The target was a winged helix-turn-helix domain-containing protein from an unclassified Candidatus Omnitrophota.

Target sequence: MITEIGIVAGDIWHYLDQHKTSTLSELVKGTDRNRNVILMSLGWLAREGHVILEDLGNDYRITLRF

Starting antibody Fv (heavy chain H: and light chain L:, each numbered sequentially; unprefixed residues are the target's): VH: QVQLQESGPGLVKPSETLSLTCTVSGGSISSRGVRWGWIRQPPGKGLEWIGSITSSGNTYYNPSLKSRVTISVDTSKNQFSLKMNSMTAADTAVYYCARVPLRFDSDSGRLYPNLIDYWGQGTLVTVSS VL: QSALTQPPSVSGAPGQRVAISCTGSSAFNIGSSYVHWYQQLPRTAPKLLIYGSDRRASGVPDRFSGSQSGTSASLVITGLQPEDEADYFCQSPDVAEERIVFGTGTKVTVL

Modelled complex:
């Protein structure tokens, strides 16, 4: 069974792979997913080493790790 | 089931450009979480990744080949292509196209990138006068 | 070029166990990356055997298993069968150079 966090993590990965780079604000808008689930899924992706988050102050830049 | 088929010439003259096309069937080139790749294998030798492309046109190239390689995608034809300039005898190899998915494993609960789950049949390209 | 190093060949009699190592280098450390394994039967395309270091691909018998410890990965074949005679390649990403790297390959011979 796939959890919502896992499904949304796949959506995030796909979005980043298609768009090369994204801010958190762009990612939430572009995936049309709940912001809280996006954040949980990003936390999981970052912990597993799939993404890098850069703190921009008012937003985050999210980069897909190779 | 997804199938990949290489097409293009089997013989290329030295210094000329190789052009190969991969046709994807049994699935969409725009499938979620998928990159499309080219890999080659000189006769009797190992595997070398050439590069990969997304359906939106984002490319990743082997740094050792990047200066002479172009990978492109045509989503309307469900195809992606390889061009490699300045061919030499050292480029004689079997060329494979490949599907490179992001795989979710429900037992581990993890995402696995950079694996190749489907390979084309391969096409031998010989560089000779 | 810095590749993933595998022994050139291993052999065993039917029913025996063989193991194939896959080792990075100081310049290419696989310790934080997954390792994938492919089987290539003679005159055929490779096929995915193990992904994520230890997950069997669909249809792969459980006599094939993978593991990873530190900077080394291993493929083990137990109950070796004649149809297992093939070339085996490991594969992992080089995150720093943004490339996919294959191992040097291992020929498995069934005696």
């Amino acid at each position: 069974m796939i959890t919502e966090i896992g499904i949304v993590a796949g959506d995030i990965w796909h979005y980043l792979d298609q768009h090369k780079t994204s801010t958190l604000s762009e990612l939430v808008k572009g995936t049309d997913r709940n912001r809280n689930v996006i954040l949980m899924s990003l936390g999981w992706l970052a912990r597993e080493g799939h993404v890098i988050l850069e703190d921009l102050g008012n937003d985050y830049r999210i980069t897909l790790r190779f | 089931q997804v199938q990949l088929q290489e097409s293009g010439p089997g013989l290329v003259k030295p210094s000329e450009t190789l052009s190969l096309t991969c046709t994807v069937s049994g699935g969409s080139i725009s499938s979620r979480g998928v990159r499309w790749g080219w890999i080659r294998q000189p006769p009797g030798k190992g595997l070398e990744w050439i590069g990969s492309i997304t359906s939106s046109g984002n490319t990743y190239y082997n740094p050792s080949l990047k200066s002479r390689v172009t990978i492109s995608v045509d989503t309307s034809k469900n195809q992606f292509s390889l061009k490699m300039n300045s061919m030499t005898a050292a480029d004689t190899a079997v060329y494979y196209c490949a599907r490179v998915p992001l795989r979710f494993d429900s037992d581990s609960g993890r995402l696995y990138p950079n694996l190749i789950d489907y390979w084309g049949q391969g096409t031998l390209v010989t560089v000779s006068s | 070029q810095s590749a993933l190093t595998q022994p050139p060949s291993v052999s065993g009699a039917p029913g025996q166990r063989v193991a194939i190592s896959c080792t990075g280098s100081s310049a290419f450390n696989i310790g934080s990356s997954y390792v994938h394994w492919y089987q290539q039967l003679p005159r055929t395309a490779p096929k995915l055997l193990i992904y994520g270091s230890d997950r069997r691909a669909s249809g792969v018998p459980d006599r094939f298993s993978g593991s990873q410890s530190g900077t080394s990965a291993s493929l083990v074949i137990t109950g070796l069968q004649p149809e297992d005679e093939a070339d085996y390649f490991c594969q992992s990403p080089d995150v720093a150079e943004e490339r996919i790297v294959f191992g040097t390959g291992t020929k498995v011979t069934v005696l």

Every structure and binding outcome described here was computationally predicted rather than measured.

## Round 1: H:Y60P and H:S106D

In CDR-H2, H:Tyr60 hydrogen-bonded to Asp17 and packed against Phe66, while H:Ser106 in CDR-H3 made no stable contact. Predicted affinity fell far below that of the parent, the best design so far, which was retained. No reliable pose emerged. Proline may have cost aromatic packing or distorted the backbone, but the mutations were not separated.

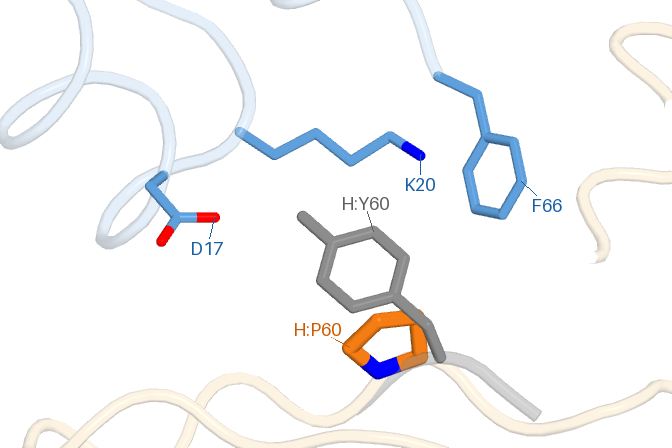
H:Y60P near Asp17, Lys20 and Phe66, with the old side chain gray, the new one orange and target residues blue. Each close-up shows one of several predicted models, with close polar atoms joined by dashes; a bond that most other predictions lack is treated as absent in the text.

## Round 2: H:G109F

H:Gly109 in CDR-H3 only grazed Trp44. The variant was predicted to bind more strongly and became the parent. The new ring packed against Ile2, Gly6 and Trp44, probably covering a hydrophobic patch that glycine had left open. The H:Tyr60 hydrogen bond to Asp17 was lost, suggesting it was dispensable.

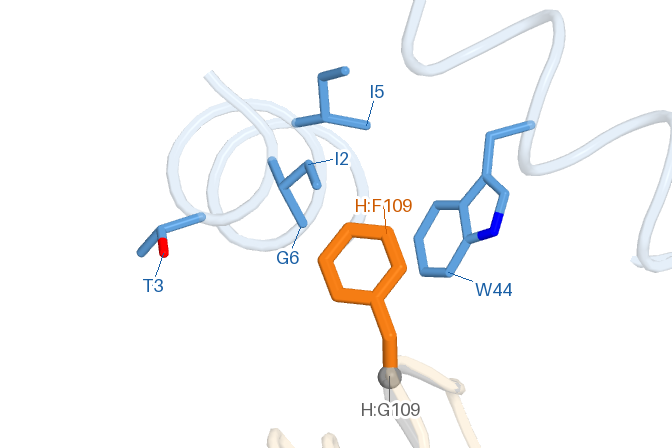
H:G109F near Ile2, Gly6 and Trp44.

## Round 3: H:N114S

H:Asn114 in CDR-H3 packed against Phe66 and hydrogen-bonded to its backbone. The predicted binding outlook was strongly negative, and the parent stood. The variant could not be placed confidently; serine may have been too short to reach Phe66.

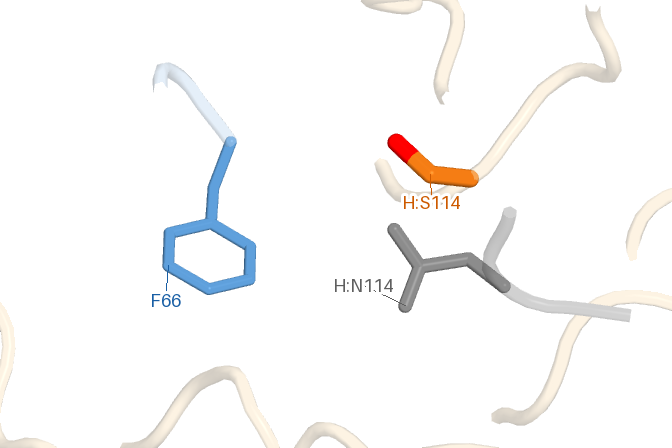
H:N114S near Phe66.

## Round 4: L:Y34E

L:Tyr34 in CDR-L1 made marginal contact with Glu48. Predicted affinity improved, and the mutation was carried forward. Glutamate formed no persistent target contact, although H:Ser56 gained hydrogen bonds to Gln18. Local contacts did not explain the improvement.

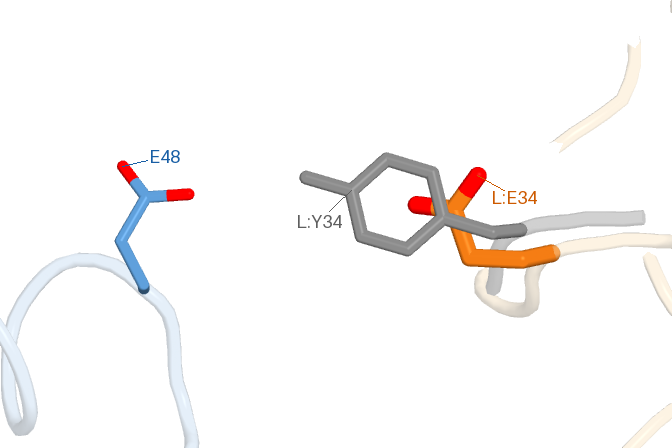
L:Y34E near Glu48.

## Round 5: H:S56Q, H:Y60F, H:L102I and H:R110E

H:Ser56 in CDR-H2 made several hydrogen bonds with Gln18, and H:Tyr60 packed against Phe66. In CDR-H3, H:Leu102 contacted Trp13 and H:Arg110 formed a salt bridge with Glu48. Modelled binding was much weaker than in the parent, which was kept. No dependable pose was found. Repulsion between H:Glu110 and Glu48 was one plausible cause, but no mutation was isolated.

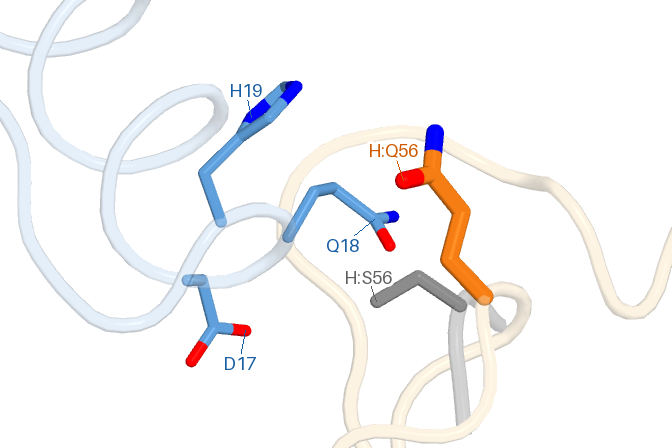
H:S56Q near Asp17, Gln18 and His19.

## Round 6: H:N114V and L:I100T

H:Asn114 and L:Ile100 in CDR-L3 both packed against Phe66, the asparagine also bonding to its backbone. The computed outlook was sharply negative, so neither mutation was kept. The pose was uncertain. Valine's side chain cannot hydrogen-bond and threonine is less hydrophobic than isoleucine, so either could have loosened the hold on Phe66.

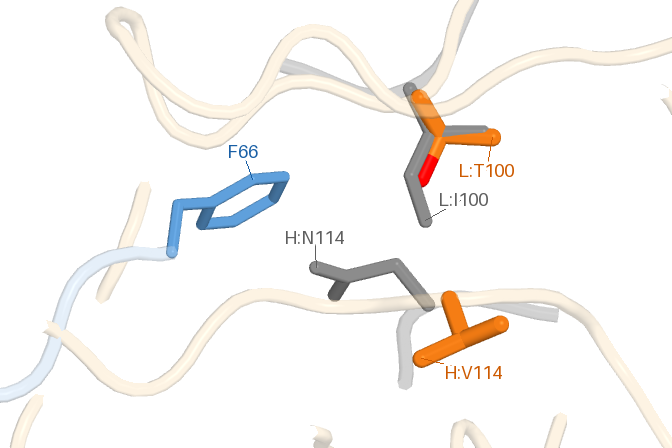
H:N114V and L:I100T near Phe66, with the variant laid onto the parent's pose.

## Round 7: H:P113S

H:Pro113 in CDR-H3 rested against Trp13 and His50. Predicted affinity declined steeply, leaving the parent in place. Serine scarcely reached either ring, and H:Asn114 lost its hydrogen bond to Phe66, although L:Pro93 gained packing there. Proline probably supplied both nonpolar surface and a loop shape that positioned its neighbor.

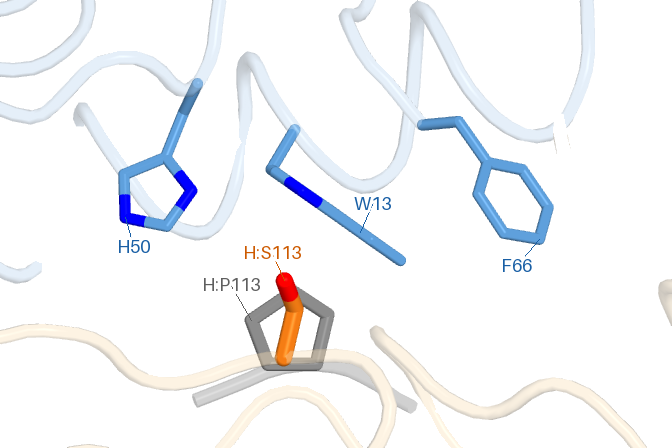
H:P113S near Trp13, His50 and Phe66.

## Round 8: H:P113V, H:N114K, L:P93D and L:E98A

H:Pro113 contacted Trp13 and His50, and H:Asn114 bonded to Phe66. In CDR-L3, L:Pro93 brushed Phe66 and L:Glu98 packed against it. The variant was predicted to bind more weakly and was dropped. Lysine, aspartate and alanine preserved the Phe66 contacts, but valine reached only Trp13, and H:Leu111 also lost its packing on His50. Reduced coverage of His50 may have outweighed new contacts with Gly6, Gly10 and Asp17.

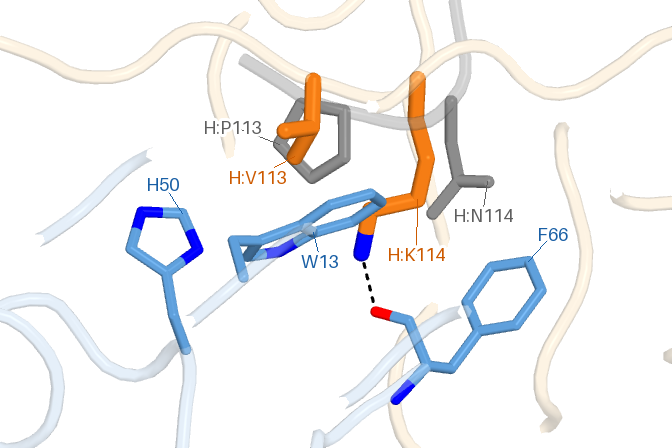
H:P113V and H:N114K near Trp13, His50 and Phe66.

## Round 9: H:N114H

H:Asn114 provided packing and a hydrogen bond at Phe66. The modelled outlook for histidine was strongly negative, and the parent remained. Histidine packed against Phe66 without bonding to its backbone, and H:Pro113 lost contact with Trp13. The missing hydrogen bond may have been costly in this setting.

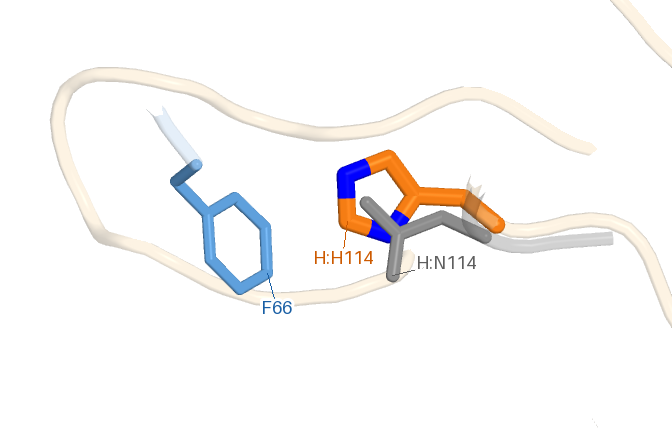
H:N114H near Phe66.

## Round 10: L:E98D

L:Glu98 lay against Phe66. Predicted affinity dropped far below the parent's, and the mutation was discarded. The shorter aspartate still packed against Phe66, and the model even gained contacts, including a salt bridge between L:Glu34 and Arg65. The contacts did not account for the decline.

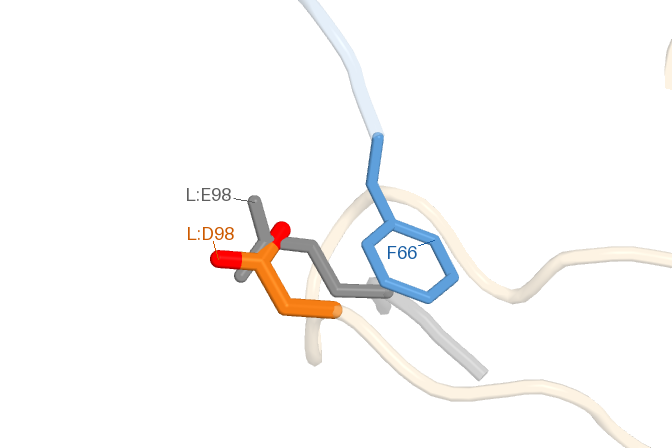
L:E98D near Phe66.

## Round 11: H:F109Y and L:P93I

H:Phe109 packed against Ile2 and Trp44, while L:Pro93 lightly touched Phe66. Computed binding was far weaker than in the parent, which was retained. Tyrosine hydrogen-bonded to the backbone of Ile2 and Thr3 but left Trp44. Isoleucine packed against Phe66, while L:Val95 lost Arg65. The hydroxyl may have drawn the ring off its hydrophobic patch, though either mutation could have been responsible.

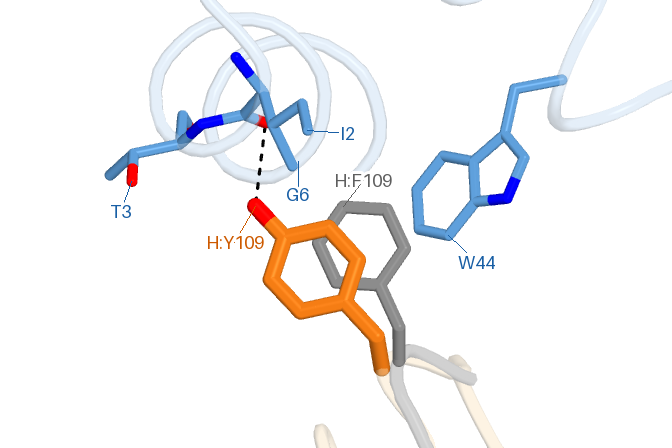
H:F109Y near Ile2, Thr3 and Trp44.

## Round 12: H:S56T

H:Ser56 engaged Gln18 through side-chain and backbone hydrogen bonds. The predicted outlook was negative, so serine stayed. Threonine kept only the packing, and H:Thr54 lost contact with Asp17. The extra methyl group probably disturbed a close polar fit.

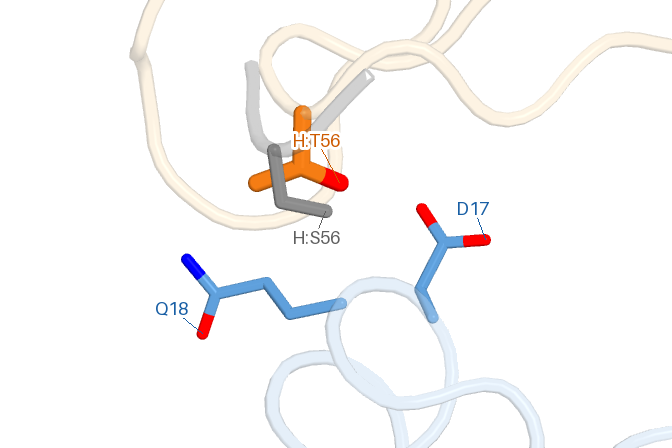
H:S56T near Asp17 and Gln18.

## Round 13: H:L111Y and L:V95Y

H:Leu111 packed against Trp44 and His50, with a backbone hydrogen bond to the latter. L:Val95 in CDR-L3 contacted Arg65. Predicted affinity rose, and the variant became the parent. H:Tyr111 packed against Gly10 and bonded to the Gly6 backbone, while its own backbone bonded to Glu48 and His50. L:Tyr95 covered both Arg65 and Phe66. Glycines leave a helix surface open, which plausibly suited a large ring, but either tyrosine could have produced the gain.

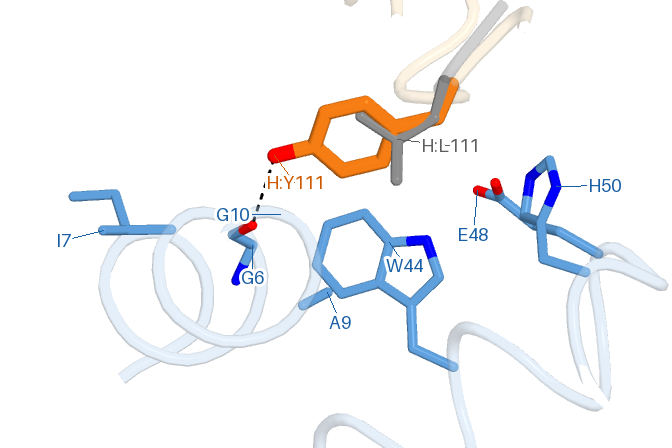
H:L111Y near Gly6, Gly10, Trp44, Glu48 and His50.

## Round 14: H:G33N

H:Gly33 in CDR-H1 made a backbone hydrogen bond to His14. The variant was predicted to bind about as strongly as the parent and was not adopted. Asparagine kept that bond, added others to the Gly10 and His14 backbone, and packed against Trp13 and His14. H:Pro113 lost Trp13, possibly offsetting these additions.

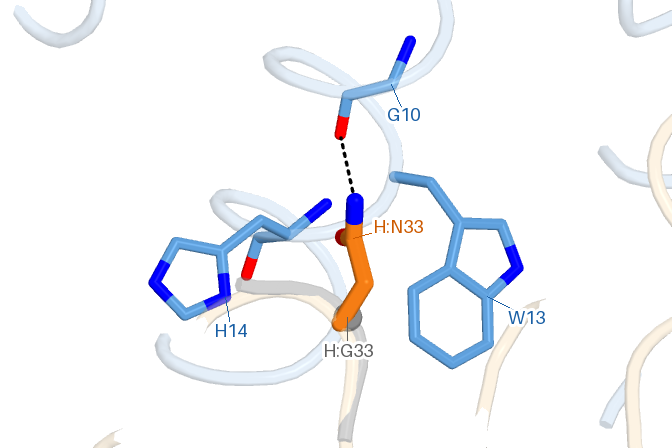
H:G33N near Gly10, Trp13 and His14.

## Round 15: H:R32S, H:G33N, H:N114H and L:E98K

H:Arg32 in CDR-H1 formed a salt bridge with Asp11, bonded to the Ile7 backbone and packed against Gly10 and His14. H:Gly33 bonded to His14, H:Asn114 bonded to Phe66, and L:Glu98 packed against Phe66. The predicted outlook was positive, and all four mutations were kept.

Serine retained only the His14 packing, while asparagine repeated its round 14 contacts. Unlike in round 9, H:His114 bonded to the Phe66 backbone, as H:Arg35 now did too. L:Lys98 still packed against Phe66 and bonded to the Arg65 backbone. Since H:G33N and H:N114H had not helped individually, the gain probably depended on their new surroundings or on the other two mutations.

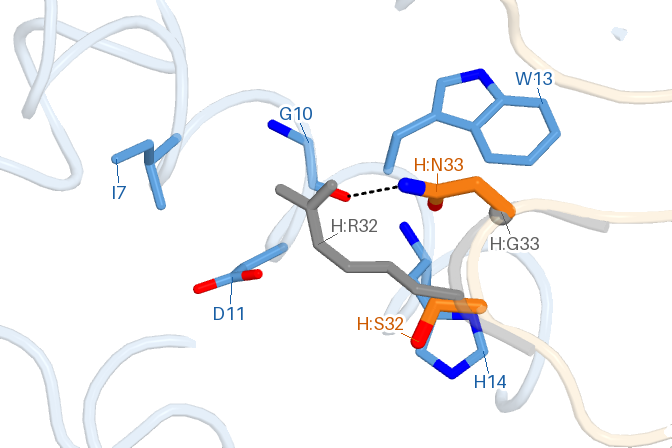
H:R32S and H:G33N near Ile7, Gly10, Asp11, Trp13 and His14.

## Final design and target preferences

The round 15 variant was the best overall, with a confidently modelled interface and predicted binding far stronger than the starting design's.

Final sequence: VH: QVQLQESGPGLVKPSETLSLTCTVSGGSISSSNVRWGWIRQPPGKGLEWIGSITSSGNTYYNPSLKSRVTISVDTSKNQFSLKMNSMTAADTAVYYCARVPLRFDSDSFRYYPHLIDYWGQGTLVTVSS VL: QSALTQPPSVSGAPGQRVAISCTGSSAFNIGSSEVHWYQQLPRTAPKLLIYGSDRRASGVPDRFSGSQSGTSASLVITGLQPEDEADYFCQSPDYAEKRIVFGTGTKVTVL

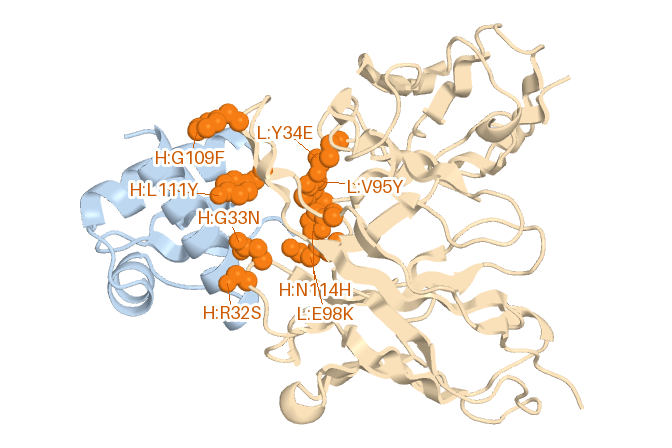
The final complex, with the target pale blue, the binder pale orange and side chains differing from the start as orange spheres.

The predictions favored phenylalanine at H:109 against Ile2 and Trp44, and proline at H:113 against His50. Tyrosines at H:111, over Gly6 and Gly10, and L:95, over Arg65 and Phe66, were favored as a pair. Phe66 was enclosed by H:Tyr60, L:Pro93, L:Lys98 and L:Ile100, and every retained design had a side chain at H:114 able to hydrogen-bond to its backbone.

Along the helix, H:Asn33 and H:Leu102 covered Trp13, and H:Arg35 paired with Asp17. Gln18 was best served by small polar side chains, notably H:Ser56. The Asp11 salt bridge was dispensable in the final combination, and L:Glu34 was favored without a clear structural reason.

The predictions argued against serine at H:113 or H:114, histidine at H:114 without supporting changes, threonine at H:56 and aspartate at L:98. Tyrosine at H:109 and glutamate at H:110 were suspect but never tested alone. Additional contacts did not by themselves guarantee better predicted binding.